# Mutating a nanobody against UPF0235 protein J4N95_00265

The target is UPF0235 protein J4N95_00265, from a Chloroflexota bacterium.

Target sequence: MRYYRATVRAATAHIATGAGLEARIRVRLTPRSARNEITGWRDGLLRVRVTAPPVDGKANAALEQLVANTLGVRKSAVSVVSGARGREKTITIEGYSKDEVHDLLGRADT

Starting nanobody, numbered sequentially along the chain: DVQLQASGGGSVQAGGSLRLSCVASQNISRFASMGWYRQVPGSQRERVALIINGRIKYAGSVEGRFTISRDNAKNSIYLQMNNLKPEDSAVYYCRAVQGEVYWGQGTQVTVSS

Predicted structure:
Amino acid sequence: MRYYRATVRAATAHIATGAGLEARIRVRLTPRSARNEITGWRDGLLRVRVTAPPVDGKANAALEQLVANTLGVRKSAVSVVSGARGREKTITIEGYSKDEVHDLLGRADT
Amino acid sequence: DVQLQASGGGSVQAGGSLRLSCVASQNISRFASMGWYRQVPGSQRERVALIINGRIKYAGSVEGRFTISRDNAKNSIYLQMNNLKPEDSAVYYCRAVQGEVYWGQGTQVTVSS
């Protein structure tokens, strides 16, 4: 878990707010695609394509890296926490709320 | 490490305006995202406005009233807040992301009806 520090100016000189925002979202992952791409939300699932094959955790690692890059966080802030062998997965994302992730990873025209 | 210094909060009547500023200790062009969040006591921080990967995103409750901007030469972002409402009252935080998430000091905004 990554810790964040914040300072509240009123009332106290410094308040460190600990573990920040975290999102838990469902993903439909398509491996062996032509490119790495987050294609948007459908049926409550984030649809993601990766070039990596679905072997030895490579597709999961590519998913984690693509989401992390898109949001600007370290890869370790994005983790596959269930569905490691299936196409539908649950991931956690540190640093953003679920509503933010939904808004930020959506396609601009959707 | 990145240091973020937020300022510009204050008290204002409903319908008024305030401009928040956030100065970073390093070149803001390096951040994947930078923006403004707010928090009322007892609630989670919520996104107000964000610049991420060249796109600007606003919370629906502030769209059309608030404008985020940046000035790379001054390593600063701004939040122009117009037509303020009592429900905009909160501590406002500047946030930046580049691998790690960095938070600035809060600046209090109080809007009286």

Every structure and every change in binding described here is computed, not measured.

## Variant 1: R95F

Q: Could R95F cost the binder some of its grip on the target?

A: Yes, the predicted grip loosens. Arg95, in the binder's CDR3 loop, hydrogen-bonds to the backbone of target Gly95 and rests against Tyr96. Phenylalanine's side chain cannot donate that bond, which may be why the variant has no reliable placement on the target. The starting design remains the template for further mutations.

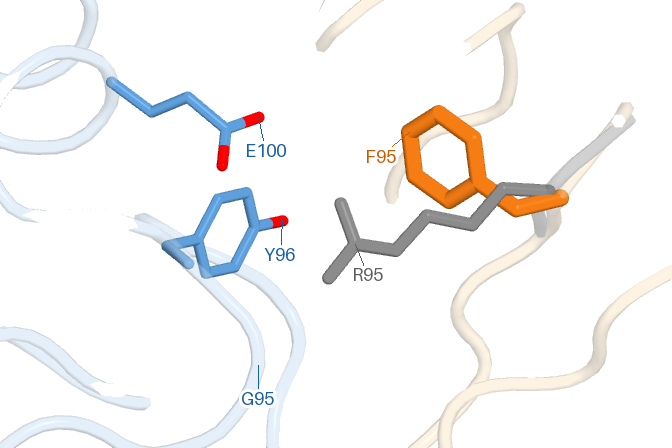
R95F laid onto the earlier complex near target Gly95, Tyr96 and Glu100, with the old side chain gray, the new one orange and target residues blue. Only one of the repeated predictions is pictured each time, with dashes for its possible hydrogen bonds; the text counts only contacts that most of the models share.

## Variant 2: E100Q

Q: Does E100Q push the binder's affinity up or down?

A: Down, by prediction. The binder's Glu100, in CDR3, lies against target Arg74 and forms a salt bridge with it. Glutamine, similar in size but neutral, only grazes that arginine, and the binder shifts. The charge seems to matter, and Glu100 stays.

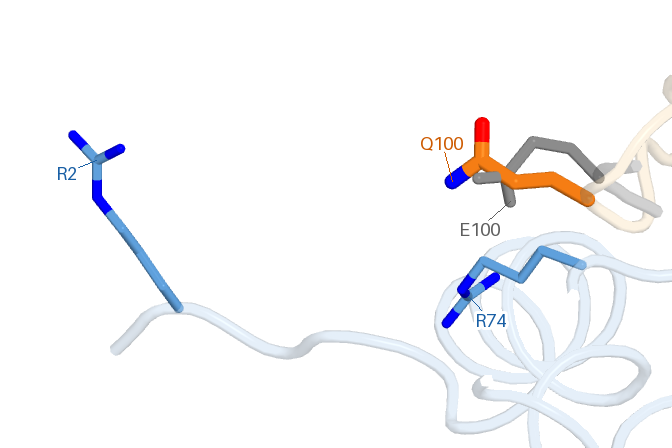
E100Q with target Arg2 and Arg74.

## Variant 3: E100K

Q: Does E100K weaken the interaction between binder and target?

A: Yes, it weakens the modelled interaction. Lysine gives up the salt bridge to target Arg74, which probably repels it, and just brushes Gly72. The binder moves and its Val101 meets target Thr17, apparently too little to compensate. The template is unchanged.

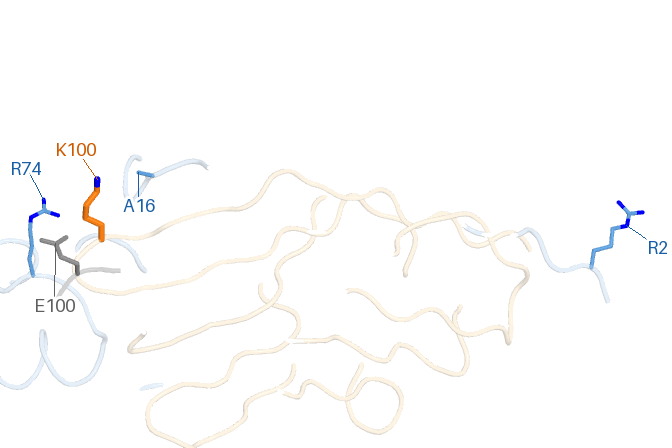
E100K with target Arg2, Ala16 and Arg74.

## Variant 4: K57F

Q: Can you tell me whether K57F damages the interface?

A: No, it is predicted to benefit binding. Old and new side chains at this CDR2 position both lean on target Leu104, while a shift takes binder Ile52 off that leucine. The contacts alone don't explain the gain, though a nonpolar ring may suit leucine better than a flexible, charged chain. K57F joins the template.

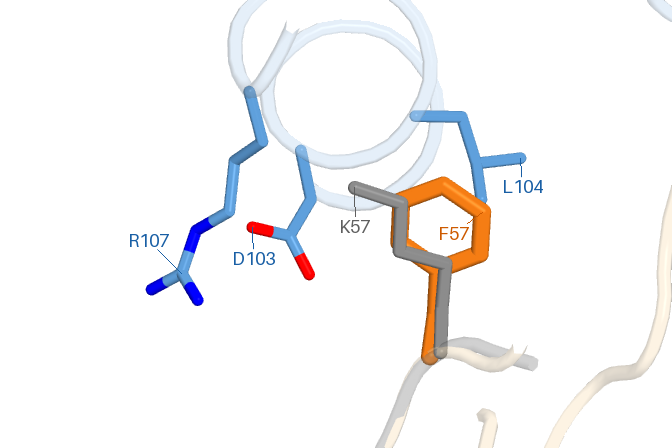
K57F with target Asp103, Leu104 and Arg107.

## Variant 5: Q98E

Q: Could Q98E loosen the binder's hold?

A: Yes, the computed hold loosens sharply. Gln98 in CDR3 only skims target Gly72. Glutamate finds no lasting partner, and the binder docks in a different way. So faint a lost contact hardly explains so large a drop. Gln98 stays.

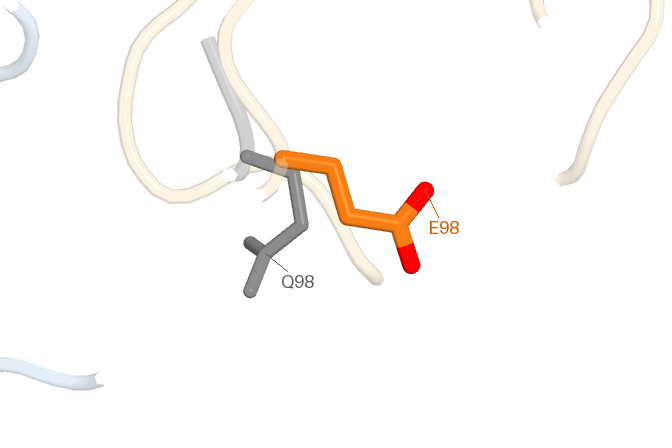
Q98E, with the old binder laid onto the new binding arrangement.

## Variant 6: V101I

Q: In your view, does V101I raise or lower affinity?

A: It raises predicted affinity. Val101 in CDR3 has no consistent contact, whereas isoleucine, one carbon larger, reaches target Val73 and Gly95, plausibly filling a gap. As the binder resettles, its Tyr37 meets target Leu21 and its Phe57 meets target Asp103. The template now carries K57F and V101I.

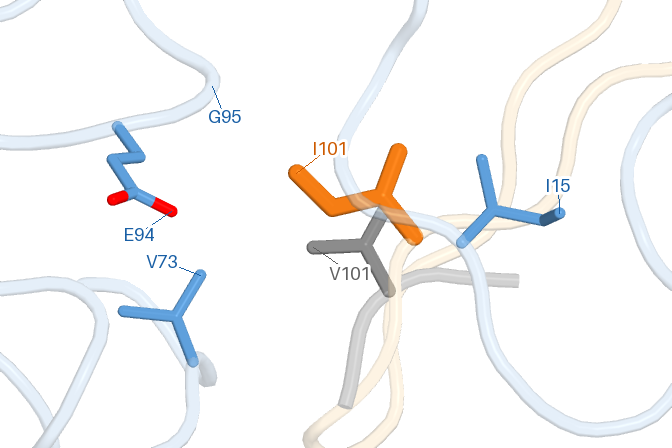
V101I with target Ile15, Val73, Glu94 and Gly95.

## Variant 7: L50S

Q: Does L50S weaken the interaction?

A: Yes, the predicted interaction is far weaker. Leu50 in CDR2 nestles against target Leu104, while small, polar serine keeps no stable contact. Binder Asn53 also loses its hydrogen bond to the backbone of target Thr70. Leu104 appears to need nonpolar cover here, and Leu50 is kept.

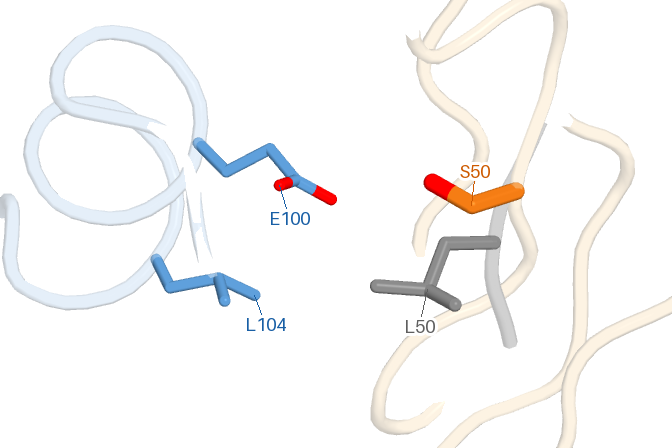
L50S with target Glu100 and Leu104.

## Variant 8: V97L

Q: Would you say V97L damages the interface?

A: Yes, binding is expected to suffer badly. Val97 in CDR3 sits against target Gly72 and Val73; leucine touches Val73 and Tyr96 instead, and its bulk may nudge the binder aside. In the binder's framework, Tyr37 leaves target Leu21 and Gln44 loses its hydrogen bond to the backbone of target Gly20.

Binder Asn53 moves its bond from target Thr70 to Asn69. New contacts, from binder Ser33 to target Tyr96 and binder Arg47 to target Leu104, do not make up the difference. Val97 stays.

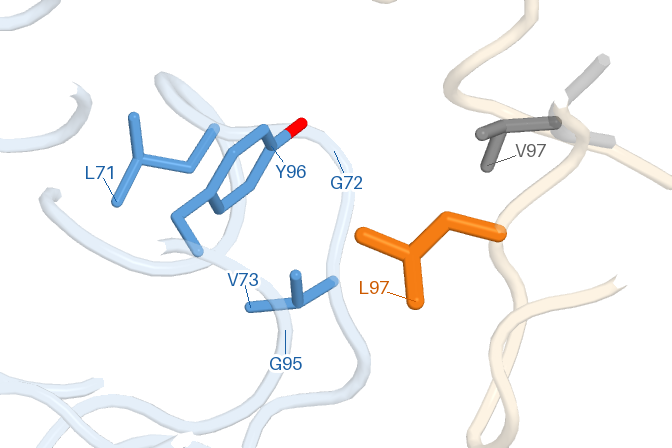
V97L with target Gly72, Val73 and Tyr96.

## Variant 9: Q98H

Q: Could Q98H cost the binder some grip?

A: Yes, the modelled grip loosens greatly. Binder Gln98 hardly reaches target Gly72, yet with histidine no dependable binding arrangement emerges. Again the contacts offer little explanation; glutamine might help shape CDR3. The template keeps it.

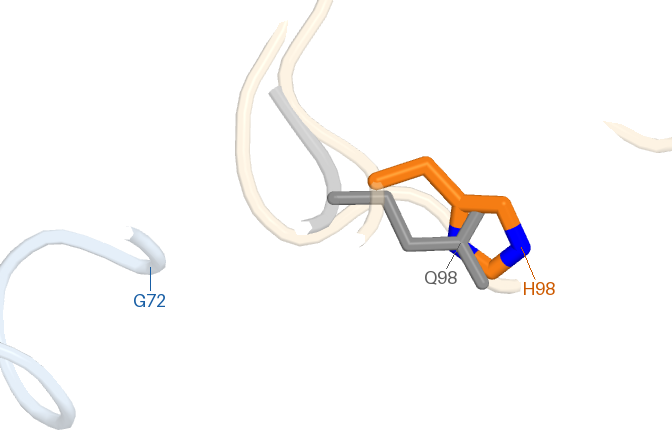
Q98H laid onto the earlier complex beside target Gly72.

## Variant 10: F57Y

Q: Which way does F57Y push affinity?

A: Far down, by prediction. Binder Phe57 contacts target Asp103 and Leu104, but tyrosine keeps only Leu104. The binder shifts, losing its framework contacts with target Gly20 and Leu21. Its Asn53 trades target Thr70 for Asn69, and its Trp103 meets target Ile15. The added hydroxyl may be hard to accommodate, and Phe57 stays.

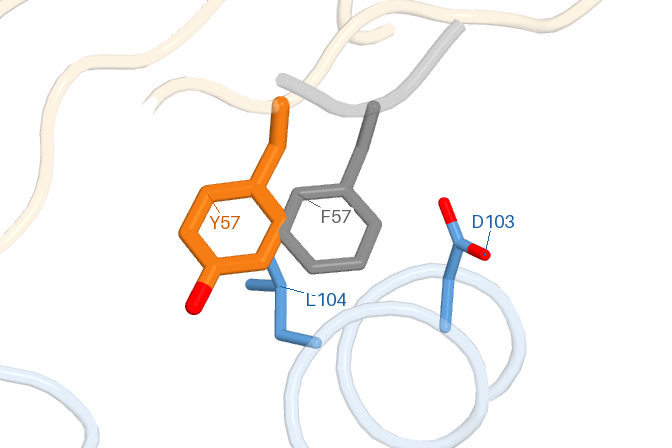
F57Y with target Asp103 and Leu104.

## Variant 11: I52V, R55S and F57Y

Q: Do I52V, R55S and F57Y together weaken the interaction?

A: Yes, the computed interaction weakens severely. All three lie in CDR2. Ile52 rests on target Leu71, whereas valine merely brushes Thr70 and Leu104. Serine loses Arg55's faint touch on target Leu104 and Gly106, and Tyr57 again lacks the contact with target Asp103. F57Y fares very poorly alone, so the other two cannot be judged. None is kept.

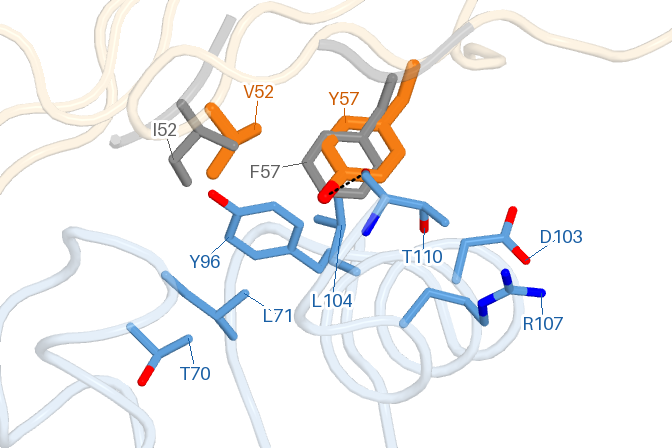
F57Y and I52V with target Thr70, Leu71, Asp103 and Leu104.

## Variant 12: V97T, E100D and I101V

Q: Can you tell whether V97T, E100D and I101V harm the interface?

A: Yes, predicted binding suffers. In CDR3, Thr97 swaps valine's packing for a hydrogen bond to the backbone of target Gly72. The shorter Asp100 keeps the salt bridge to target Arg74 but no longer lies snugly against it or His14. Val101 gives up close contact with target Val73 and Gly95.

Thinner packing may outweigh a new salt bridge from binder Arg47 to target Glu100, though no single mutation can be blamed. The template stands.

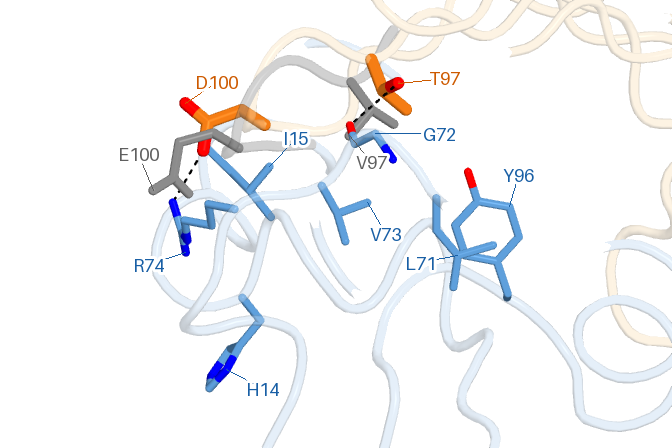
E100D and V97T with target His14, Gly72, Val73 and Arg74.

## Variant 13: G99D

Q: Might G99D cost the binder some of its hold?

A: Yes, the predicted hold is much looser. The backbone of Gly99 in CDR3 hydrogen-bonds to the backbone of target Gly72 and Arg74. With aspartate that pairing disappears and the binder docks differently, the new residue just grazing target Asn36. Aspartate may disfavor the loop shape needed for pairing. Gly99 stays.

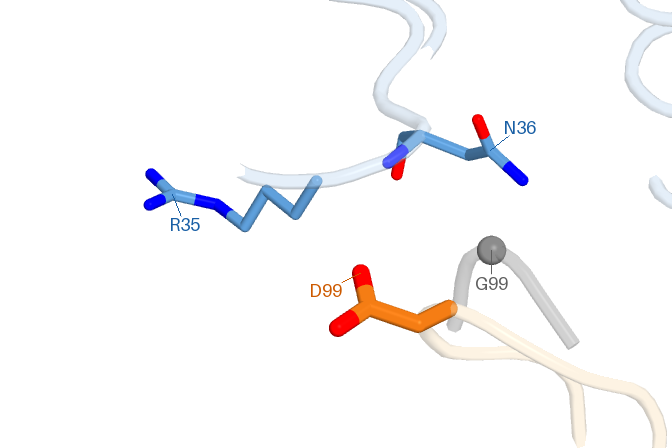
G99D near target Arg35 and Asn36, with the old binder laid onto the new binding arrangement.

## Variant 14: F57N

Q: Would you expect F57N to move affinity up or down?

A: Down, and the modelled drop is large. Asparagine keeps Phe57's contact with target Leu104 but not Asp103, and binder Tyr37 slips off target Leu21. Together with lysine and tyrosine, this suggests the position prefers a wholly nonpolar side chain. Phe57 remains.

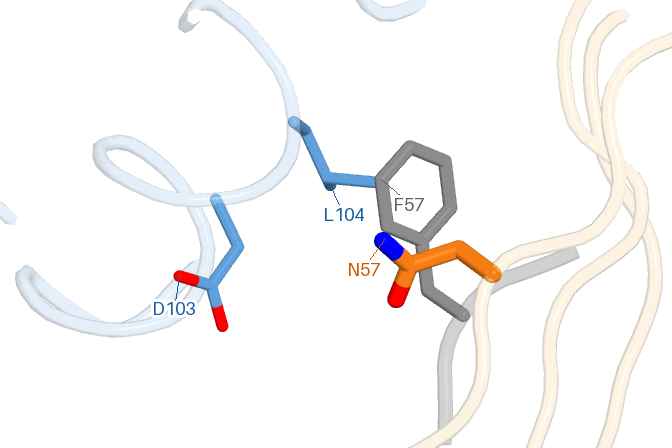
F57N with target Asp103 and Leu104.

## Variant 15: G99N

Q: Does G99N weaken the interaction with the target?

A: Yes, greatly, according to the prediction. Asn99 retains a backbone hydrogen bond to target Arg74 but loses glycine's bond to Gly72. Binder Tyr37, Gln44 and Arg47 also lose contacts with target Leu21, Gly20 and Glu100, respectively. Disturbing the pairing seems to unsettle the framework too, and the mutation is dropped.

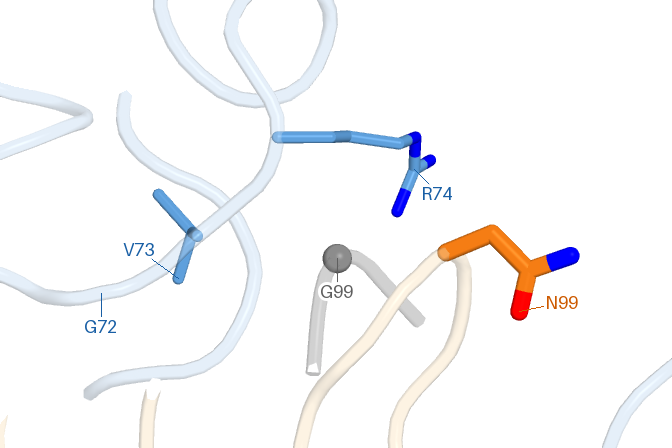
G99N with target Gly72, Val73 and Arg74.

## Variant 16: R55W, E100L and I101L

Q: Could you tell me whether R55W, E100L and I101L damage the interface?

A: Yes, computed binding suffers heavily. Binder Trp55, like the arginine before it, makes only glancing contact, now with target Arg107. Leu100 still lies against target Arg74 but cannot form the salt bridge, and Leu101 keeps target Gly95 while losing Val73. The missing charge is a plausible contributor, but these effects cannot be separated. The template is unchanged.

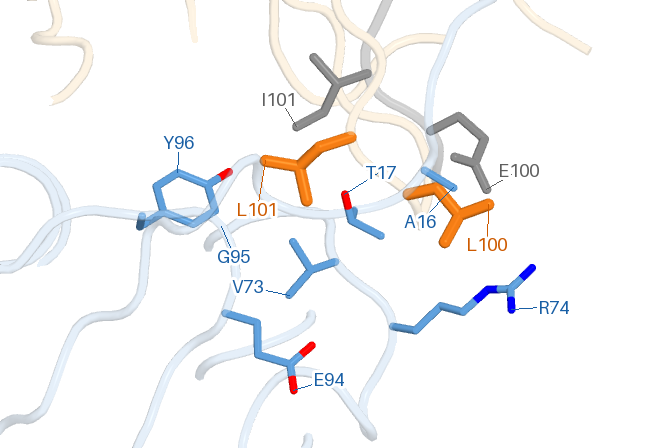
I101L and E100L with target Val73, Arg74 and Gly95.

## Variant 17: I52F, N53Q and R55Y

Q: Could I52F, N53Q and R55Y cost the binder some grip?

A: No, the predicted grip tightens. In CDR2, Phe52 keeps isoleucine's contact with target Leu71 and adds Thr70, Leu104 and Ala108. Gln53 gives up asparagine's bond to target Thr70, lying instead along Ala108 and Asp109 and hydrogen-bonding to the Asp109 backbone. Tyr55 replaces arginine's faint contacts by settling against target Arg107.

Binder Phe57 also reaches Arg107, and binder Arg95 gains a salt bridge to target Glu100, while the binder's Tyr37, Arg47 and Val97 lose some packing. Broader coverage around target Leu104 and Arg107 probably outweighs those losses. The credit belongs to the set, and all three enter the template.

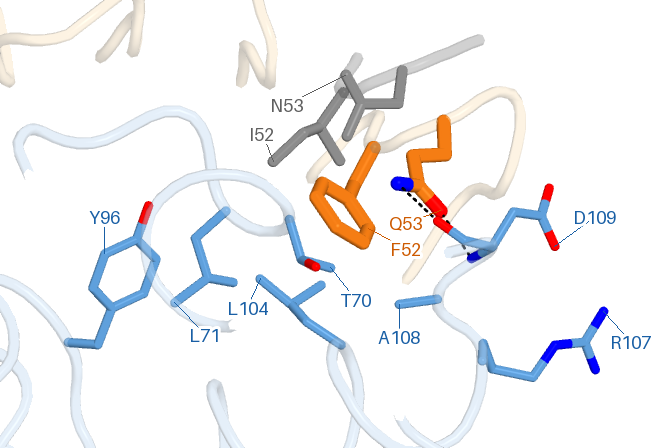
I52F and N53Q with target Thr70, Leu71, Leu104, Ala108 and Asp109.

## Variant 18: G99K

Q: Does G99K push affinity up or down?

A: Neither direction, it seems: predicted affinity is about the same. The binder shifts, but its Lys99 preserves glycine's backbone bonds to target Gly72 and Arg74. That suggests the pairing matters more than having glycine itself. With no clear gain, the template keeps Gly99.

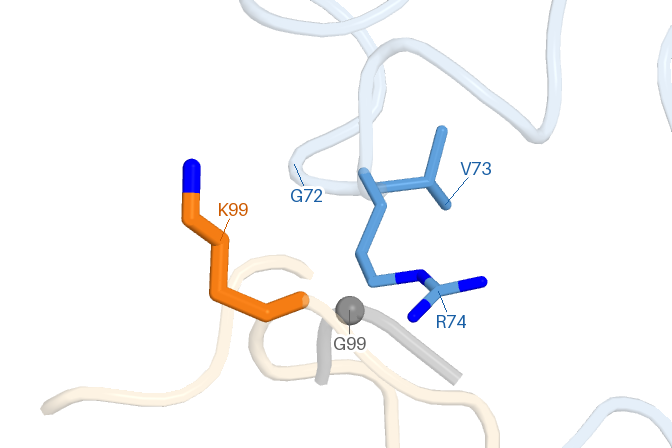
G99K with target Gly72, Val73 and Arg74.

## The resulting design

The best design carries I52F, N53Q, R55Y, K57F and V101I. It is predicted to bind far better than the starting nanobody, with a confidently modelled interface.

Final sequence: DVQLQASGGGSVQAGGSLRLSCVASQNISRFASMGWYRQVPGSQRERVALIFQGYIFYAGSVEGRFTISRDNAKNSIYLQMNNLKPEDSAVYYCRAVQGEIYWGQGTQVTVSS

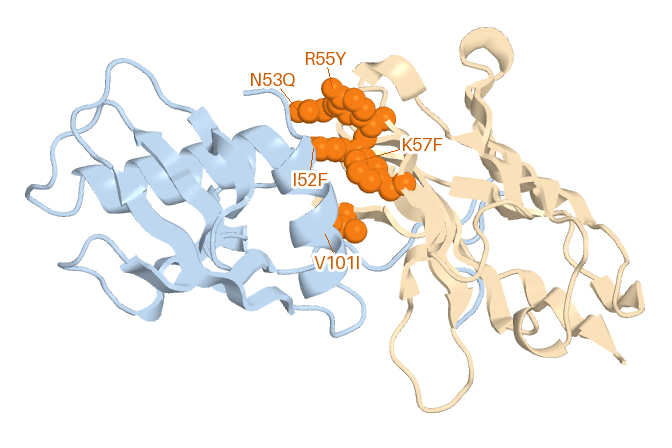
The whole final complex, with the target pale blue, the binder pale orange and side chains that differ from the start as orange spheres.

## What this target wants from a binder

The predictions favor nonpolar and aromatic cover from CDR2 over target Leu71, Leu104 and Arg107. That means leucine at binder position 50 and phenylalanine at 57, with Phe52, Gln53 and Tyr55 supported as a group. Serine at 50 is disfavored, as are lysine, asparagine and even tyrosine at 57.

In CDR3, they favor a residue at 99 that preserves backbone pairing with target Gly72 and Arg74, as glycine and lysine do. Aspartate and asparagine, tried on an earlier template, disrupt it. Binder position 100 does best with glutamate facing target Arg74, 101 with isoleucine against target Gly95, and 95 with arginine bonding to target Gly95 and Glu100.

The binder's framework completes the modelled interface, though it is untested by mutation: Tyr37 and Arg47 engage target Glu100 and Asp103, while Gln44, Arg45 and Trp103 meet the target loop from Ala19 to Leu21.

The predictions argue against removing the negative charge at binder position 100, enlarging Val97 to leucine, or replacing Gln98 with glutamate or histidine. Even a residue that scarcely meets the target may not be free to change.